The target is a TNase-like domain-containing protein from Pseudomonadota.

Target sequence: MSFRVIKGSFHIVGYSPDGDSVRFKADDLAQWNLLEGSKVRLNKHDHAQLRIEAIDTLETHYKSEHQPAEWADSATQYLLKLLGIKNTQWNDSRSRVVSADDGVPGYIITRMAERYGRPVAFVFAGETEYEDGQAIFLDNRIAKTSINFKMLAKGFAYPTFYDGLFYDLRARFAKVAIKARAAKKGVWSEDKTNSSIKIESLSDLTDEYVILPKLFRRLVTYMKAHDSFDAHAFIESLKEKQEKVLVLSDLHFTHFDNLIEIDEKGRIKLAQAPENLVFLS

Starting minibinder sequence: MEIEIFIVILLPELGGKRFFILIIPGDFAVIIDEDLNYKIQALSPDEDKIEPIKELVEKIAKDPKLRKLIAQGKEREIAEYIEKKFFK

Co-folded model of the target and the binder:
Amino acid sequence: MSFRVIKGSFHIVGYSPDGDSVRFKADDLAQWNLLEGSKVRLNKHDHAQLRIEAIDTLETHYKSEHQPAEWADSATQYLLKLLGIKNTQWNDSRSRVVSADDGVPGYIITRMAERYGRPVAFVFAGETEYEDGQAIFLDNRIAKTSINFKMLAKGFAYPTFYDGLFYDLRARFAKVAIKARAAKKGVWSEDKTNSSIKIESLSDLTDEYVILPKLFRRLVTYMKAHDSFDAHAFIESLKEKQEKVLVLSDLHFTHFDNLIEIDEKGRIKLAQAPENLVFLS
Amino acid sequence: MEIEIFIVILLPELGGKRFFILIIPGDFAVIIDEDLNYKIQALSPDEDKIEPIKELVEKIAKDPKLRKLIAQGKEREIAEYIEKKFFK
């Protein structure tokens, strides 16, 4: 299972990009046939929705909800800056890009598409001397130059690892995220992922608490289905999802709900640092 | 038996040892250390699957080429070798 270089262009006009997902048009659509996993899903413009490997950024449009806008929007803007996309104009509701200098050249290094047909990719701006479709050994010398790595290094993304990410890459990406957290860069200046938080309404999630986007998505899904937050009922809803996770520090295979702690005041926290987790796709 | 394979090798957090992990669809993780000792973790017991998994892991743990690859620290070659030999 080899990584492949796929050349193309990045597109945002008519879409709602966030800091960990962007549309990509391959120069040669046949290159998608080189990937393992699900068949790559293309829209009517032959654009694929990328999943940017190893990172998760604050949500801007999850079930019509967003995480605190300063950081969610900053993560998106930093991604667009790194891609070289200028002059972005959003509609009034910030739900869609209405104009931008997009279609910029770049390339991805990828080996698979995940269950929704999104290529899981390391993302690079501009030109490269690699040949289109080239099989490549993706080591950390190359991966550290990726937009993925730069997003972590500046604290615009959380490390979020899935089972398809090789150890050497994951270990290096974890290290840069730990360094950014120790330096309080970006989201780490306000992060509450591993702190006890009291959730009284949806606005606590959208306006106040900066937390791991995966945890935010689970909380929003719960709160949209219920009138109020109850920490024990939330945990029960997570159990039904059976989301599998490996805790790396002791090689403990478990469900995600077992990593959420509830205190005597009904506050919750994620009991593991994000880089210590590998989620199963 | 349908098996989905995920291989993770961890060096520093567990005394500098190398490990790799097989995920078996349903609810099993098999953790194999660099000495080829193994542990099976089940999220939900299915006694019908335990013995076939043990038999598979015993074959993997006794494979002489796998021992060599682990000793050399060739993480991605371990993944490719296991898939090709045991899970085609």
């Amino acid at each position: 299972m080899s990584f492949r270089v796929i050349k193309g262009s990045f597109h945002i006009v008519g879409y709602s990009p966030d800091g960990d997902s962007v549309r990509f048009k391959a120069d040669d659509l046949a290159q998608w046939n080189l990937l393992e996993g699900s068949k790559v899903r293309l829209n009517k413009h032959d654009h694929a929705q990328l999943r940017i490997e190893a990172i998760d950024t604050l949500e801007t449009h999850y079930k019509s909800e967003h995480q605190p806008a300063e950081w969610a929007d900053s993560a998106t803007q930093y991604l667009l800056k790194l891609l070289g996309i200028k002059n972005t104009q959003w509609n009034d509701s910030r739900s869609r890009v209405v104009s931008a200098d997009d279609g910029v050249p770049g390339y991805i290094i990828t080996r698979m598409a995940e269950r929704y047909g999104r290529p899981v990719a390391f993302v690079f701006a501009g030109e490269t001397e690699y040949e289109d479709g080239q099989a490549i050994f993706l080591d950390n010398r190359i991966a550290k130059t990726s937009i993925n790595f730069k997003m972590l290094a500046k604290g615009f993304a959380y490390p979020t690892f899935y089972d398809g990410l090789f150890y050497d890459l994951r270990a290096r990406f974890a290290k840069v995220a730990i360094k950014a957290r120790a330096a309080k860069k970006g989201v780490w200046s306000e992060d509450k992922t591993n702190s006890s938080i009291k959730i009284e309404s949806l606005s606590d999630l959208t306006d106040e608490y900066v937390i791991l986007p995966k945890l935010f998505r689970r909380l929003v899904t719960y709160m949209k289905a219920h009138d109020s937050f109850d920490a024990h009922a939330f945990i029960e809803s997570l159990k039904e999802k059976q989301e599998k996770v490996l805790v790396l520090s002791d090689l403990h295979f478990t469900h995600f709900d077992n990593l959420i702690e509830i205190d005597e005041k009904g506050r919750i926290k994620l009991a593991q640092a994000p880089e210590n987790l590998v989620f199963l796709s | 038996m349908e098996i989905e394979i995920f291989i993770v090798i961890l060096l520093p957090e567990l005394g500098g040892k190398r490990f790799f992990i097989l995920i078996i669809p349903g609810d099993f993780a098999v953790i194999i250390d660099e000495d080829l000792n193994y542990k099976i973790q089940a999220l939900s017991p299915d006694e019908d699957k335990i013995e076939p998994i043990k038999e598979l892991v015993e074959k993997i743990a006794k494979d002489p080429k796998l021992r060599k690859l682990i000793a050399q620290g060739k993480e991605r070659e371990i993944a490719e070798y296991i898939e090709k030999k045991f899970f085609k």

All structures and binding effects described here are computed, not measured.

The first design combines p.Gly26Ser and p.Leu43Lys, both in binder loops. Gly26 has no stable contact with the target, whereas Leu43 rests against target Lys244, Phe253, Thr254 and His255. The pair is predicted to be severely damaging, so the starting sequence remains the baseline, the best design so far. No reliable binding arrangement emerges. Putting a charge where leucine packed is a plausible cause, although the replacements cannot be separated.

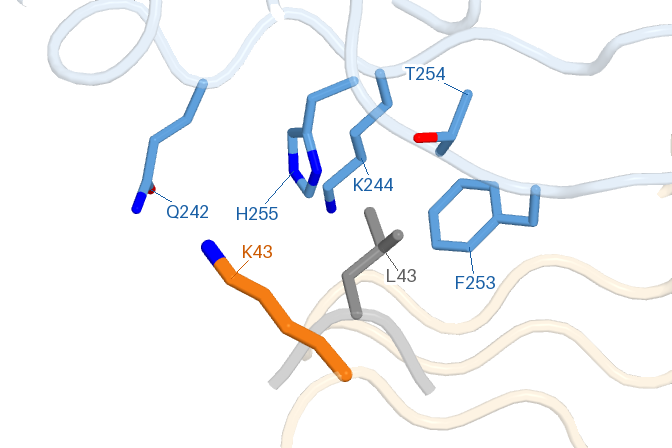
Binder p.Leu43Lys near target Gln242, Lys244, Phe253, Thr254 and His255, with the old side chain gray, the new one orange and target residues blue. Here and below, any dashes link polar atoms that lie close in one sampled model; the description keeps to bonds found in a majority of the models.

In the binder's first strand, p.Leu10Val accompanies p.Leu11Asn. Both leucines touch target Tyr167; Leu11 also forms a backbone hydrogen bond to it, and Leu10 reaches target Leu251. This design is predicted to be deleterious and is dropped. Val10 keeps only Leu251, and Asn11 touches Tyr167 without the hydrogen bond. The binder also shifts, costing its Gln41 and Leu43 some contacts, which suggests that this strand helps position the wider interface.

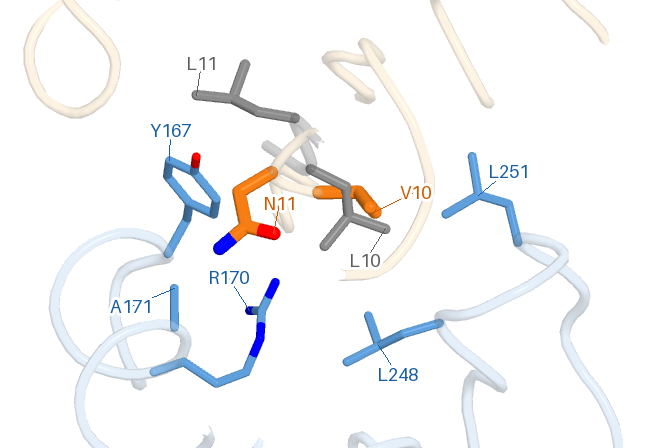
Binder p.Leu10Val and p.Leu11Asn with target Tyr167, Arg170, Leu248 and Leu251.

Next, p.Gln41Phe is paired with p.Arg76Leu. Gln41, in the binder's fourth strand, lies against target Phe253 and hydrogen-bonds to the target backbone there and at Leu251. Arg76, in the binder's third helix, contacts target Phe137 and Phe166, hydrogen-bonds to the Leu138 backbone and forms a salt bridge with Asp168. The predicted effect is strongly deleterious, and the binder cannot be placed with confidence. Neither new side chain can make those polar interactions, which may explain the loss.

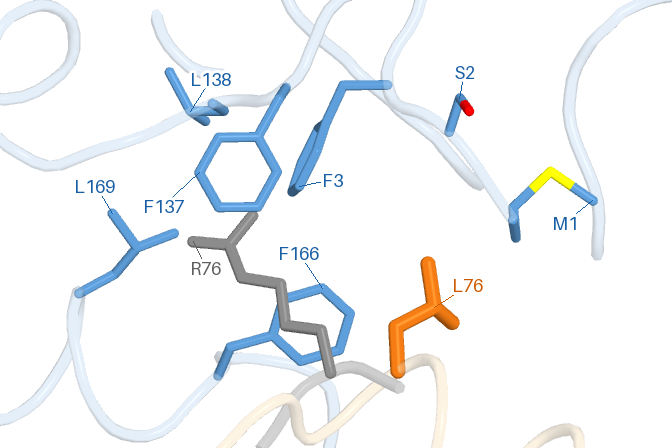
Binder p.Arg76Leu among target Phe3, Phe137, Leu138, Phe166 and Leu169.

The replacement p.Pro12Ala alters a first-strand residue that only grazes target Tyr167. It is predicted to be advantageous and enters the baseline. Ala12 merely brushes target Tyr167, Leu248 and Leu251, but its neighbours adjust. Binder Val8 and Leu10 now meet target Asp163, Leu10 leaves Tyr167, and binder Leu11 gains a backbone hydrogen bond to target Arg170. Proline restricts the backbone and lacks an amide hydrogen, so its removal probably lets the strand settle more favorably.

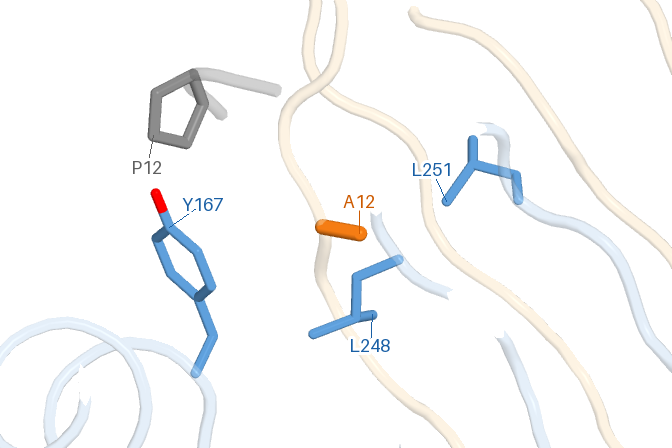
Binder p.Pro12Ala, with the old binder laid onto the new pose, beside target Tyr167, Leu248 and Leu251.

One position along, p.Glu13Met replaces a glutamate that both touches and hydrogen-bonds to target Tyr167. The change is predicted to be neutral and is not retained. Methionine preserves the packing without the bond, implying that this bond adds little net benefit.

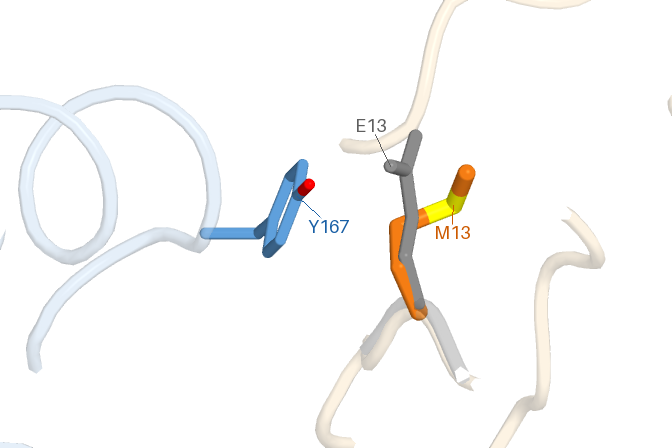
Binder p.Glu13Met beside target Tyr167.

Another design joins p.Val8Lys to p.Arg76Tyr. Binder Val8 touches target Asp163, while Arg76 engages target Phe137, Leu138, Phe166 and Asp168. The combination is predicted to be tolerated, with no clear gain, and the baseline stands. Lys8 adds a salt bridge to Asp163 and a hydrogen bond to the backbone of target Ser281. Tyr76 lies against target Met1, Phe137 and Phe166 but lacks arginine's polar links. Gains at one site may offset losses at the other.

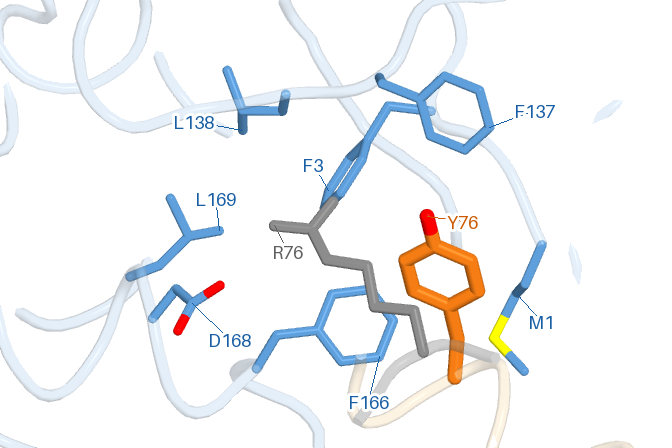
Binder p.Arg76Tyr with target Met1, Phe137, Leu138, Phe166 and Asp168.

With p.Leu43Ile, an isomer replaces the loop leucine that contacts target Lys244, Phe253, Thr254 and His255. The result is predicted to be damaging, so leucine stays. Ile43 reaches only Lys244 and Phe253. Binder Ile21 gains contact with Phe253, while binder Gln41 loses its bond to target Leu251. Branching closer to the backbone apparently fits this surface less well, despite similar hydrophobicity.

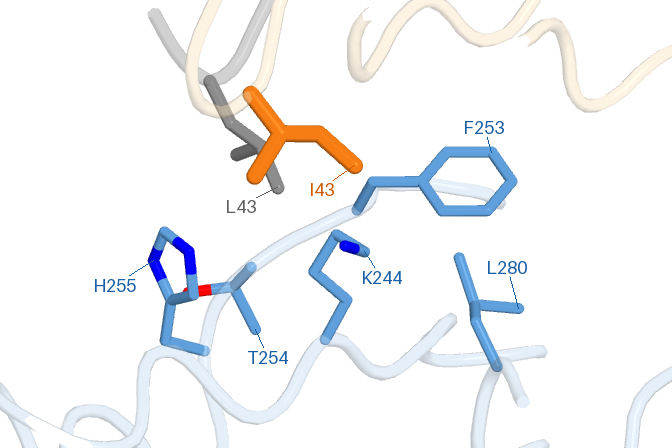
Binder p.Leu43Ile with target Lys244, Phe253, Thr254 and His255.

The binder's third strand receives p.Asp27Tyr and p.Ala29Tyr. In the baseline, Asp27 forms a salt bridge with target Lys244 and Ala29 sits against target Phe253. Together they are predicted to be deleterious, and neither is kept. Tyr27 finds no lasting partner, and Tyr29 touches target Phe253 and Leu280. Binder Ile21 and Ile31 gain contact with Phe253, but Ile21 leaves target Leu246 and binder Gln41 loses its bond to target Leu251. The missing charge pair or the added bulk could be responsible.

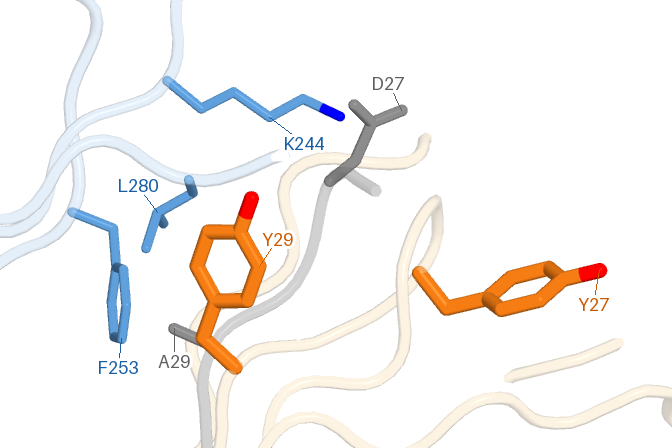
Binder p.Asp27Tyr and p.Ala29Tyr with target Lys244, Phe253 and Leu280.

In the binder's second strand, p.Arg18Phe comes with p.Phe19Tyr. Arg18 has no persistent target contact, and Phe19 leans on target Leu251. This design is predicted to be beneficial and becomes the baseline. Phe18 now meets target Tyr167, while Tyr19 maintains the Leu251 contact. The new aromatic packing is a plausible source of the gain, though neither replacement is tested alone.

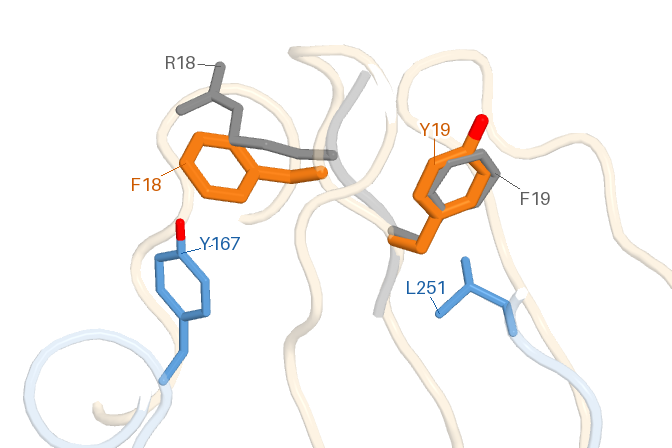
Binder p.Arg18Phe and p.Phe19Tyr with target Tyr167 and Leu251.

The replacement p.Leu10Met revisits a leucine that now touches target Asp163 and Val278. Its predicted effect is neutral, leaving the baseline unchanged. Met10 keeps both partners and also reaches target Leu246. The cost of ordering a more flexible side chain may cancel the extra packing.

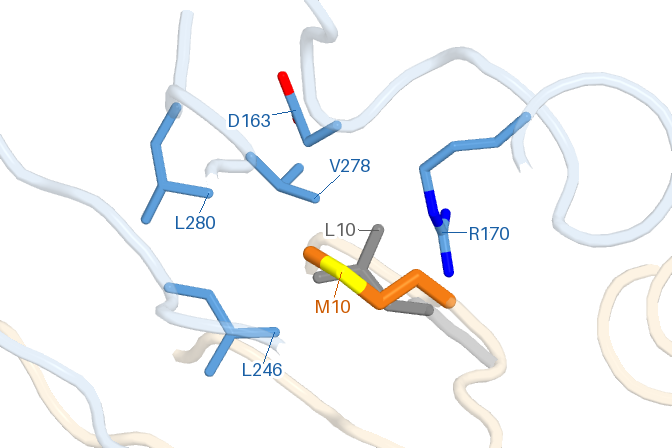
Binder p.Leu10Met with target Asp163, Leu246 and Val278.

The next design carries p.Gln41Glu and p.Glu75Asp. Binder Gln41 bonds to the backbone of target Leu251 and Phe253 and rests on the latter. Glu75, in the binder's third helix, touches target Phe166 and Tyr167 and bonds to the Tyr167 backbone. The pair is predicted to be damaging and is set aside. Glu41 retains only the bond to Phe253, while Asp75 keeps the old contacts but lies near the similarly charged target Asp168. Loss of glutamine's amide donor and repulsion between the acids may both contribute.

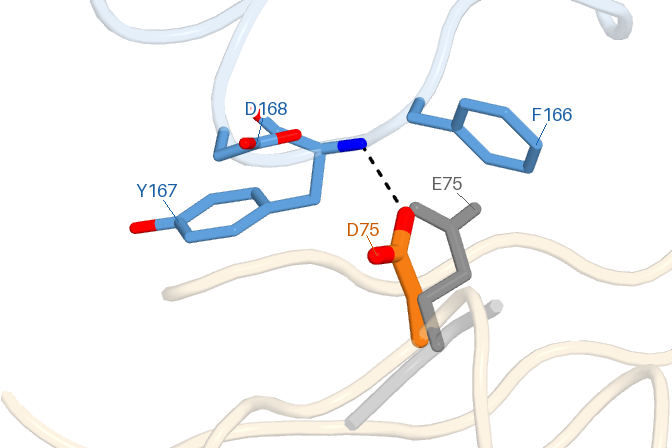
Binder p.Glu75Asp with target Phe166, Tyr167 and Asp168.

Side chains are shortened in p.Ile21Gly and p.Arg76Ala. Ile21, in the binder's second strand, lightly touches target Leu246 and Leu251, and Arg76 holds its network with target Phe137, Leu138, Phe166 and Asp168. Predicted to be severely deleterious, the design is discarded. Gly21 makes no stable contact and Ala76 keeps only Phe166. Dismantling the arginine network probably matters, but glycine may also destabilize the strand.

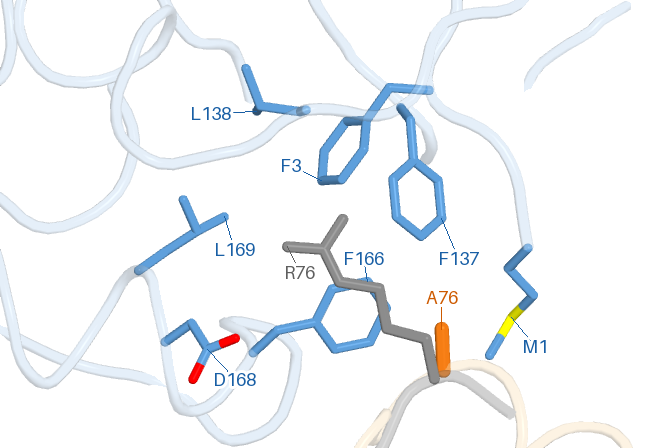
Binder p.Arg76Ala with target Phe137, Leu138, Phe166 and Asp168.

The replacements p.Pro25Gly, in a loop, and p.Ile32Phe, in the third strand, alter binder residues with no sustained target contact. They are predicted to be advantageous together and are carried forward. Neither new residue engages the target. Elsewhere, binder Leu14 gains target Ser249, binder Ile21 gains target Phe253, and binder Gly26 forms a backbone hydrogen bond to target Lys244. Meanwhile, binder Asp27 loses its salt bridge, and binder Ile31 and Gln41 lose their links to target Leu251. These exchanges do not clearly explain the gain, which may reflect an adjustment of the binder's fold.

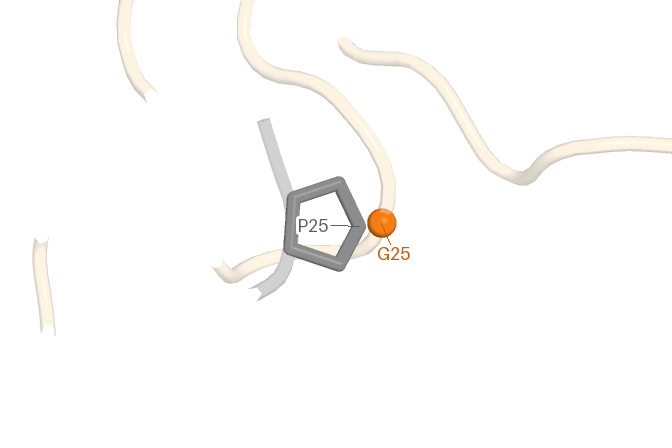
Binder p.Pro25Gly, with no target residue close enough to be drawn.

On this baseline, p.Ile31Thr is combined with p.Glu75Asp. Binder Ile31 now rests on target Phe253, and Glu75 contacts target Phe166 and Tyr167, close to Asp168. The predicted outcome is deleterious, and both are rejected. Thr31 no longer holds the target, and binder Leu43 loses a backbone hydrogen bond to target His255, while Asp75 reproduces glutamate's contacts. Lost hydrophobic packing is a reasonable explanation, but aspartate also appeared in an earlier unfavorable pair and may share the responsibility.

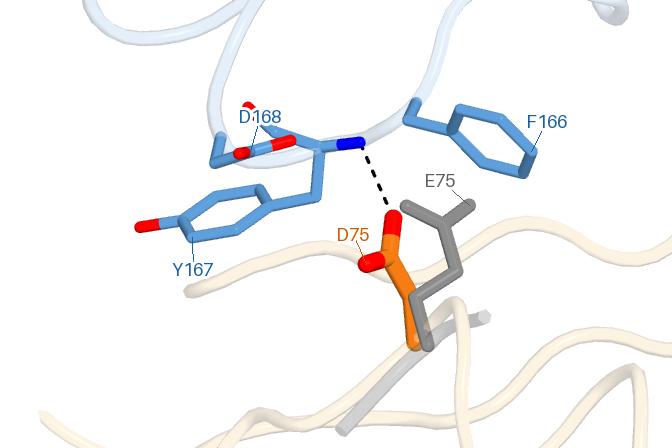
Binder p.Glu75Asp beside target Phe166, Tyr167 and Asp168.

The replacement p.Arg76Tyr is then made alone, removing the arginine that contacts target Phe137, Leu138, Phe166 and Asp168. It is predicted to be damaging and is not adopted. Tyr76 still touches both phenylalanines but forms neither the Leu138 backbone bond nor the Asp168 salt bridge. Packing alone thus seems insufficient here. Binder Lys8 may have compensated earlier, although the baseline was different.

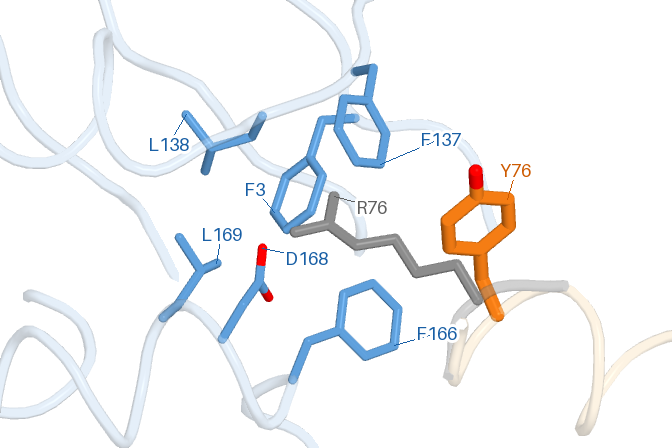
Binder p.Arg76Tyr among target Phe137, Leu138, Phe166 and Asp168.

The best design overall carries p.Pro12Ala, p.Arg18Phe, p.Phe19Tyr, p.Pro25Gly and p.Ile32Phe. This set is predicted to be highly advantageous relative to the start, and its interface is modelled with confidence.

Final minibinder sequence: MEIEIFIVILLAELGGKFYFILIIGGDFAVIFDEDLNYKIQALSPDEDKIEPIKELVEKIAKDPKLRKLIAQGKEREIAEYIEKKFFK

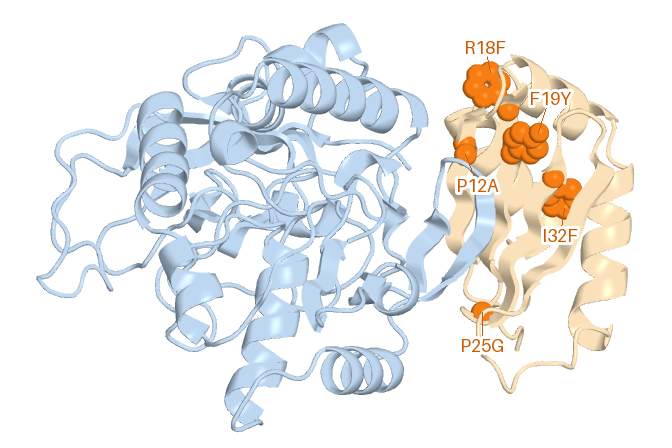
The whole final complex, with the target pale blue, the binder pale orange and side chains that differ from the start as orange spheres.

The predictions favor a binder that covers two largely hydrophobic regions of the target and adds well-placed polar bonds. Around target Phe166 and Tyr167, they favor binder Leu11, Phe18 (introduced with Tyr19), Glu75 and especially Arg76, which combines packing, a hydrogen bond to the target backbone and a salt bridge. Nearby on the binder, alanine is preferred to proline at position 12, and methionine is tolerated at positions 10 and 13.

Around target Leu251 and Phe253, the favored binder presents nonpolar or aromatic side chains at positions 14, 19, 21, 23 and 31, a small Ala29, the amide of Gln41 and leucine rather than isoleucine at 43. Gly25 with Phe32 appears to help indirectly. The predictions argue most directly against isoleucine at 43 and against giving up Arg76. On the weaker evidence of paired replacements, they also discourage polar residues at 11 and 31, charges at 41 and 43, glycine at 21, aspartate at 75 and bulky rings at 27, 29 and 41.